Scientist: What surface does this antibody Fv cover on its target, a DUF960 family protein from Turicibacter sanguinis?

The target sequence is: MKRYLTSGVNEKVPIQIQLFCWNEYDKCNQNQESDYLHIFRIEAIQEVVGYKLNIIHEQEQPLYSCSHQINWNSLIDVDKIYIIKQDDYEIMLLAEEY

The starting binder is: VH: EVQLVESGGGLVQPGGSLRLSCAASGFTDYGGVMHWVRQAPGKGLEWVASINSLVGRTSYADSVKGRFTISADTSKNTAYLQMNSLRAEDTAVYYCARRARPSSSGDDYREYWGQGTLVTVSS VL: DIQMTQSPSSLSASVGDRVTITCRASQSIFGDLAWYQQKPGKAPKLLIYSASNLDSGVPSRFSGSRSGTDFTLTISSLQPEDFATYYCQQLRLSRMTLTFGQGTKVEIK

Colleague: It covers a patch of strands and loops where acidic side chains lie among tyrosines and aliphatic residues. All structures and outcomes here are computational predictions, not measurements, and real binding may differ.

HC and LC mark the binder's heavy and light chains, and unprefixed residues are the target's. Numbering is sequential along each chain. Initially, CDR-H2 meets Y36, I84 and Y98, while CDR-L1 and CDR-L3 gather around E60.

Scientist: With that as the incumbent, our best design so far, what do HC R99G and HC Y109P do?

Colleague: Both lie in CDR-H3, where HC R99 has no lasting target contact and HC Y109 grazes E96 and Y98. The design is a poorer predicted binder. It cannot be placed reliably; glycine and proline may disturb the loop's shape.

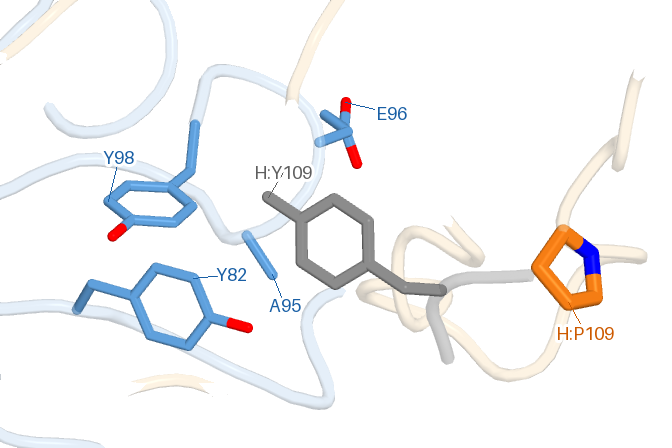
HC Y109P overlaid on the incumbent's pose near E96 and Y98, with the old side chain gray, the new orange and target residues blue. In every panel, a dashed line is a polar contact in that particular model; a bond that most other predictions lack is treated as absent in the text.

Scientist: How about HC D29F with LC F30L?

Colleague: HC D29, in CDR-H1, makes no consistent contact, and LC F30, in CDR-L1, lies against E58, Q59, E60 and L63. This is a better predicted binder and becomes the incumbent. LC L30 keeps all but Q59, while HC F29 stays unengaged. Elsewhere, HC R57 gains hydrogen bonds to Y36 and Q86, and HC L54 reaches E97, though HC V55 leaves I84. Either mutation might help CDR-H2 settle.

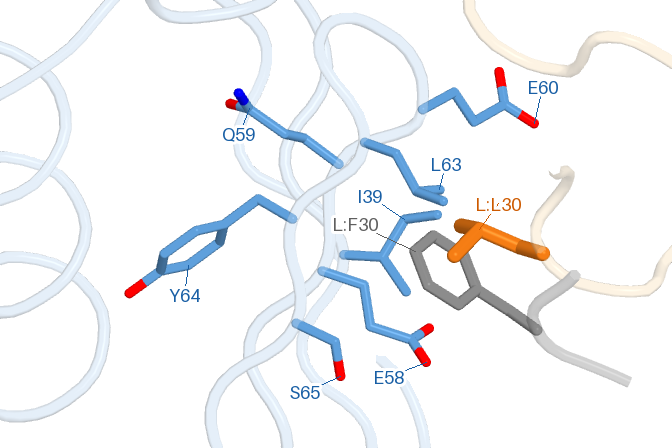
LC F30L beside E58, Q59, E60 and L63.

Scientist: And HC R57S with HC S105H?

Colleague: HC R57, in CDR-H2, rests on Y36 and makes those hydrogen bonds; HC S105, in CDR-H3, skims D77 and D79. The result is expected to be a much weaker binder. No dependable pose emerges. Serine probably lacks arginine's reach, though the bulkier histidine could also matter.

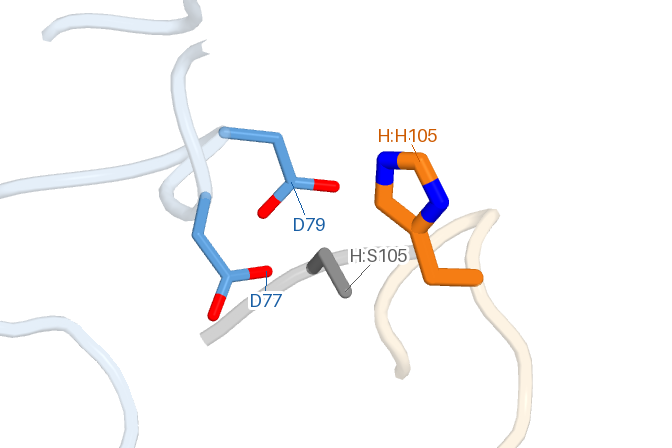
HC S105H overlaid on the incumbent's pose near D77 and D79.

Scientist: What happens with HC V55Y and LC L30R?

Colleague: The backbone of HC V55 hydrogen-bonds to Q86, and LC L30 touches E58, E60 and L63. The pair gives a far poorer predicted binder, with uncertain placement. Arginine might seem suited to the glutamates, but either larger side chain may crowd the interface.

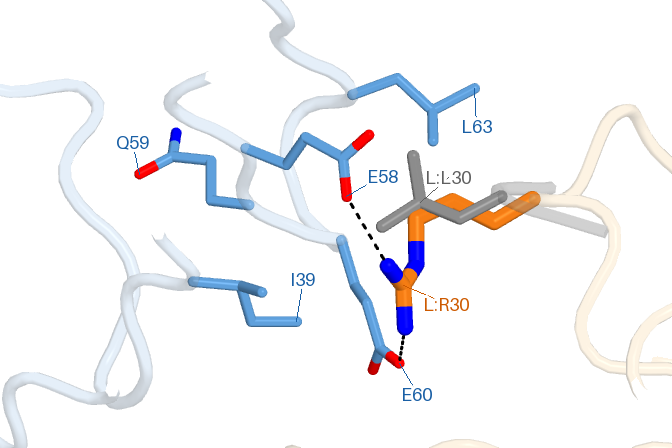
LC L30R near E58, E60 and L63.

Scientist: What about HC G32S and LC L93I?

Colleague: HC G32, in CDR-H1, brushes E97 and Y98. LC L93, in CDR-L3, nestles against L37, Y82 and Y98, its backbone hydrogen-bonding to E60 and Y98. A much weaker binder is expected. LC I93 loses Y82 and the bond to Y98. The HC R57 hydrogen bonds also go, as does a salt bridge from HC R101 to D79. Isoleucine branches nearer the backbone and may fit less well, although the serine could contribute.

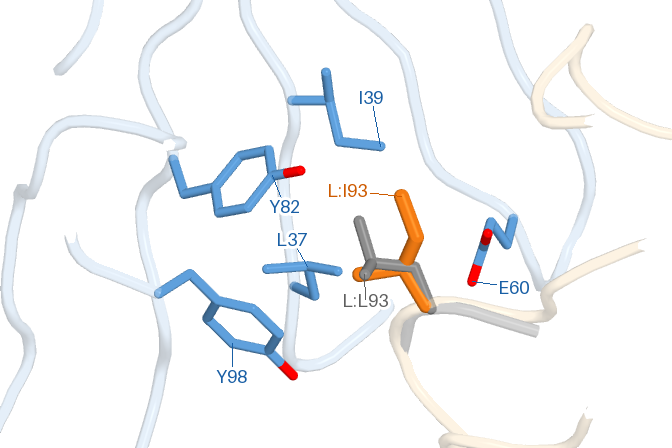
LC L93I among L37, E60, Y82 and Y98.

Scientist: Suppose we take HC D107P and LC S94N?

Colleague: HC D107, in CDR-H3, has no stable contact; LC S94 leans on Y36 and hydrogen-bonds to Y36 and E60. That design is a poorer predicted binder. LC N94 adds a hydrogen bond to D35, but the pose shifts and HC R57 loses its bonds to Y36 and Q86. The rearrangement may cost more than it gains.

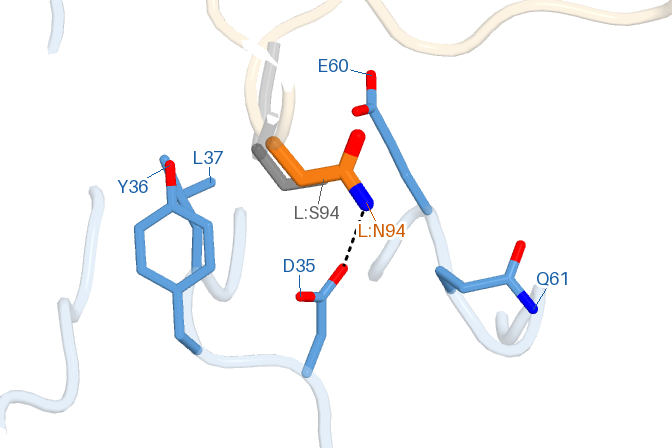
LC S94N beside D35, Y36 and E60.

Scientist: How do HC S105D, LC L30I and LC L93G fare?

Colleague: HC S105 lightly touches D77 and D79, LC L30 meets E58, E60 and L63, and LC L93 sits against L37, Y82 and Y98. The combination is expected to be a far weaker binder, and its pose is unresolved. Glycine removes a hydrophobic side chain, while aspartate brings negative charge toward acids; either could hurt.

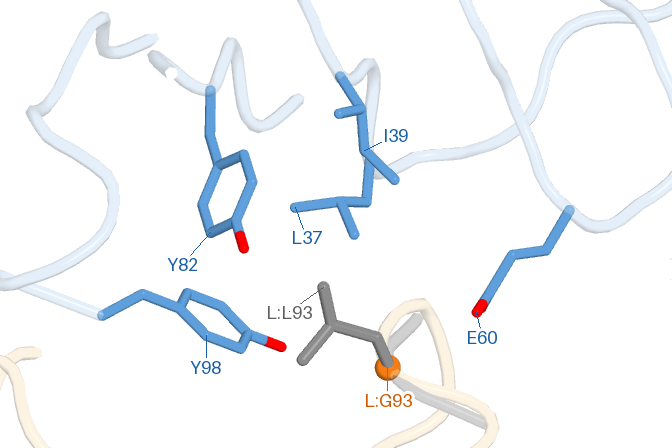
LC L93G overlaid on the incumbent's pose near L37, Y82 and Y98.

Scientist: And HC Y109F, LC L33V and LC R92L?

Colleague: Only LC R92, in CDR-L3, consistently touches the target, lying on E60 and hydrogen-bonding to its backbone and to Q61. The design is expected to be a stronger binder, so all three mutations carry forward. LC L92 still covers E60, and the other two remain unengaged. LC R95 picks up Q61 and HC V55 regains I84, although bonds from HC R57 to Q86 and LC S94 to Y36 disappear. Perhaps packing suffices at LC position 92 when a neighbor serves Q61.

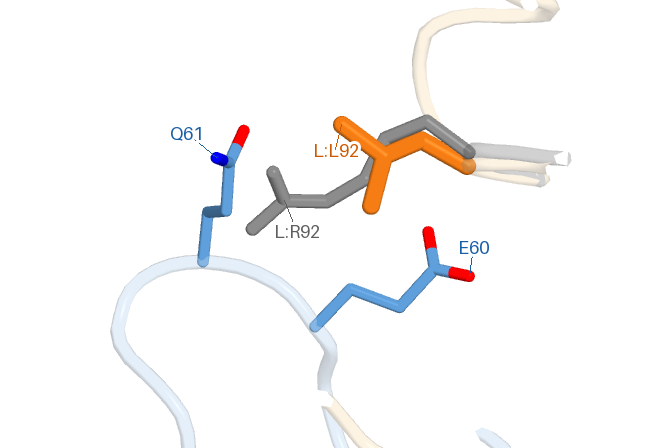
LC R92L beside E60 and Q61.

Scientist: What do HC S103T and LC L92E do?

Colleague: HC S103, in CDR-H3, only grazes E96, while LC L92 rests on E60. This is a poorer predicted binder than the incumbent. HC T103 gains packing against L94 and E96 and backbone hydrogen bonds with D79 and K80. However, LC E92 hardly reaches E60, and LC R95 loses its bond to Q61. Repulsion between the glutamates plausibly outweighs the gains.

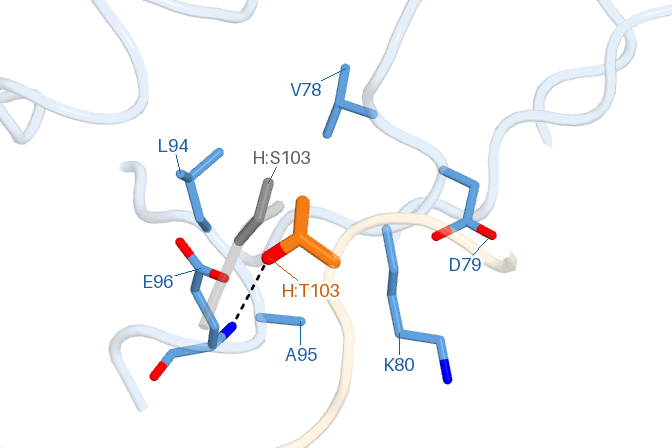
HC S103T near D79, K80, L94 and E96, with the incumbent overlaid on the new pose.

Scientist: What about HC G31S, HC G106S and LC L30F?

Colleague: HC G31 brushes E97 and Y98, HC G106 brushes D79, and LC L30 contacts E58, E60 and L63. A weaker binder is expected. LC F30 adds Q59 and S65, and the backbone of HC S106 bonds to D79, but HC G32 loses a backbone hydrogen bond with Y98. The glycines may permit loop shapes that serine disfavors.

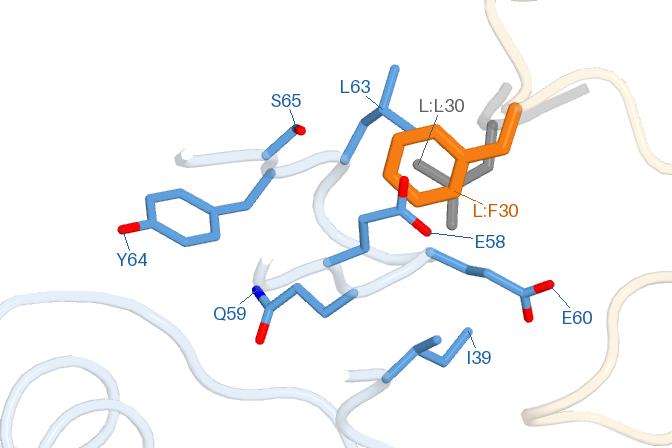
LC L30F beside E58, Q59, E60, L63 and S65.

Scientist: And HC V33I, HC R101G and LC L30I?

Colleague: HC V33, in CDR-H1, lies against Y98. HC R101, in CDR-H3, touches E96 and salt-bridges D79, close to the like-charged K80. LC L30 sits as before. Together they make a poorer predicted binder. Both isoleucines preserve the existing contacts, whereas HC G101 merely skims E96, so losing arginine beside these acids is the likeliest cause.

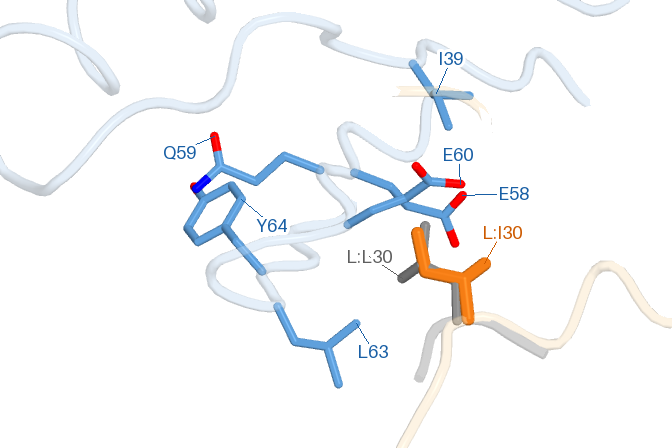
LC L30I near E58, E60 and L63.

Scientist: How does HC R57K with LC L93S compare?

Colleague: In this incumbent, HC R57 leans on Y36, and LC L93 on L37 and Y98. The design is a much poorer predicted binder. Lysine retains Y36, and serine retains the backbone bonds to E60 and Y98, but the leucine's packing vanishes. That suggests its hydrophobic side chain matters beyond those bonds.

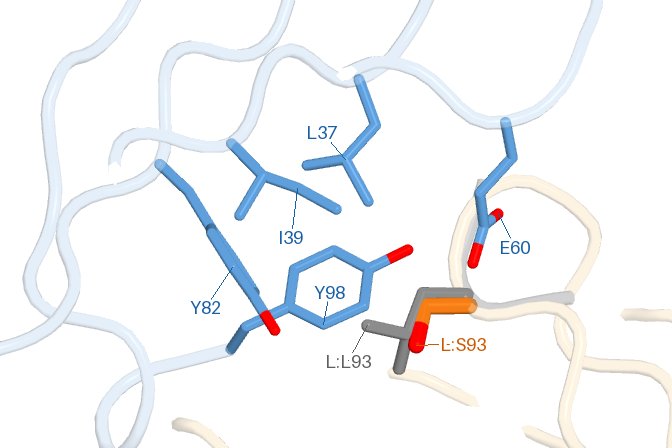
LC L93S among L37, E60, Y82 and Y98.

Scientist: What happens with HC G32N and HC D108L?

Colleague: HC G32 shares a backbone hydrogen bond with Y98; HC D108, in CDR-H3, has no lasting contact. A better predicted binder results and replaces the incumbent. HC N32 only brushes Y98 and HC L108 stays unengaged, so their own contacts don't explain it. The benefit may be indirect: HC R101 gains hydrogen bonds to the backbones of A95 and Y98, although HC V55 releases I84 and Q86.

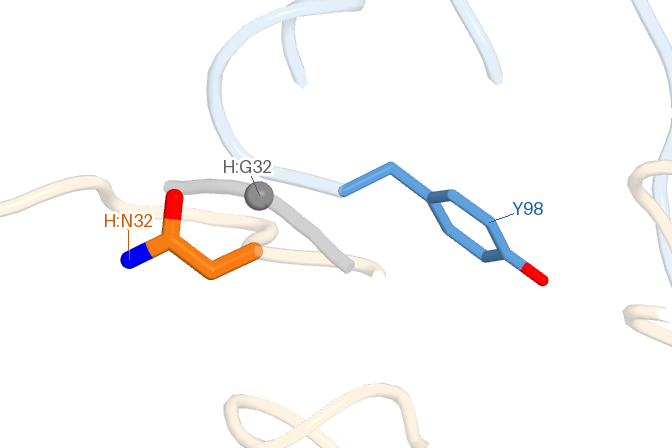
HC G32N beside Y98.

Scientist: And HC R57Y with LC L93M?

Colleague: HC R57 still rests on Y36, and LC L93 now meets L37, Y82 and Y98. This is expected to be a weaker binder. HC Y57 leaves Y36, and LC M93 loses L37 and Y82, though LC S94 gains a bond to D35. Either loss of packing could be responsible.

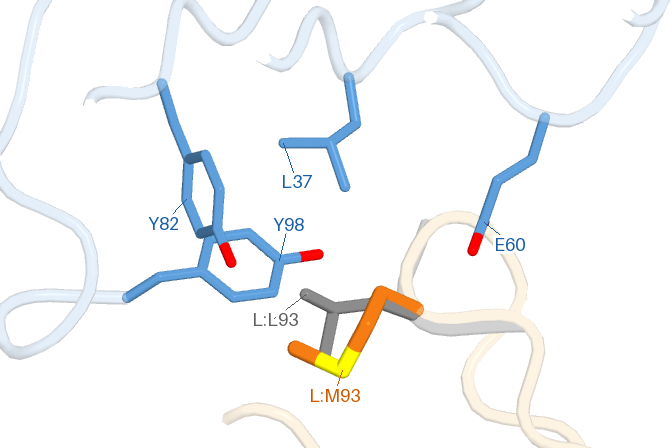
LC L93M near L37, Y82 and Y98.

Scientist: What about LC L92H, LC L93W and LC R95N?

Colleague: LC L92 covers E60, LC L93 occupies its hydrophobic patch, and LC R95 salt-bridges D35 and hydrogen-bonds to Q61. The outcome is a far poorer predicted binder, without a trustworthy pose. Tryptophan may be too large, and asparagine cannot replace the salt bridge.

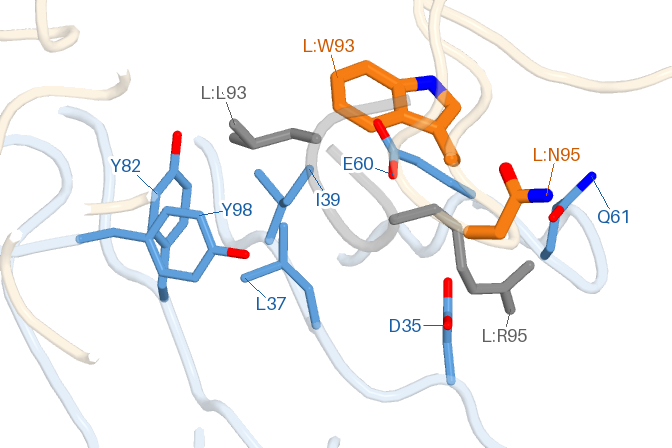
LC L93W and LC R95N overlaid on the incumbent's pose near D35, L37, Q61, Y82 and Y98.

Scientist: Which design is best overall?

Colleague: The one carrying HC D29F, HC G32N, HC D108L, HC Y109F, LC F30L, LC L33V and LC R92L. It is a far better predicted binder than the start, with a confidently modelled interface.

Its sequence is: VH: EVQLVESGGGLVQPGGSLRLSCAASGFTFYGNVMHWVRQAPGKGLEWVASINSLVGRTSYADSVKGRFTISADTSKNTAYLQMNSLRAEDTAVYYCARRARPSSSGDLFREYWGQGTLVTVSS VL: DIQMTQSPSSLSASVGDRVTITCRASQSILGDVAWYQQKPGKAPKLLIYSASNLDSGVPSRFSGSRSGTDFTLTISSLQPEDFATYYCQQLLLSRMTLTFGQGTKVEIK

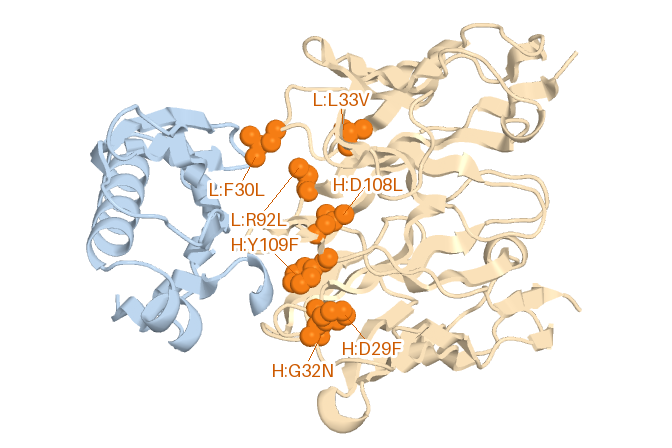
The final complex, with the target pale blue, the binder pale orange and side chains differing from the start as orange spheres.

Scientist: So what does this target want from a binder?

Colleague: No mutation appears alone, so individual preferences are inferences. The predictions most consistently favor leucine at LC position 93, against L37, Y82 and Y98. Around it, they favor LC L30 and LC L92 lying on E60, small polar LC S94 hydrogen-bonding to E60, and positive LC R95 reaching D35 and Q61.

On the heavy chain, they favor HC R57 against Y36, an aliphatic residue such as HC V33 against Y98, and HC R101 bonding to the backbone at the target's C-terminus. HC S103 and HC F109 end up touching E96, while HC S104 hydrogen-bonds with D79, K80 and E96, and HC G106 with D79.

The predictions argue against shrinking, enlarging or reshaping LC L93, replacing those arginines, placing acids beside E60 or D79, and adding proline to CDR-H3. They also favor judging the whole interface, since a new contact in one loop can come with losses in another.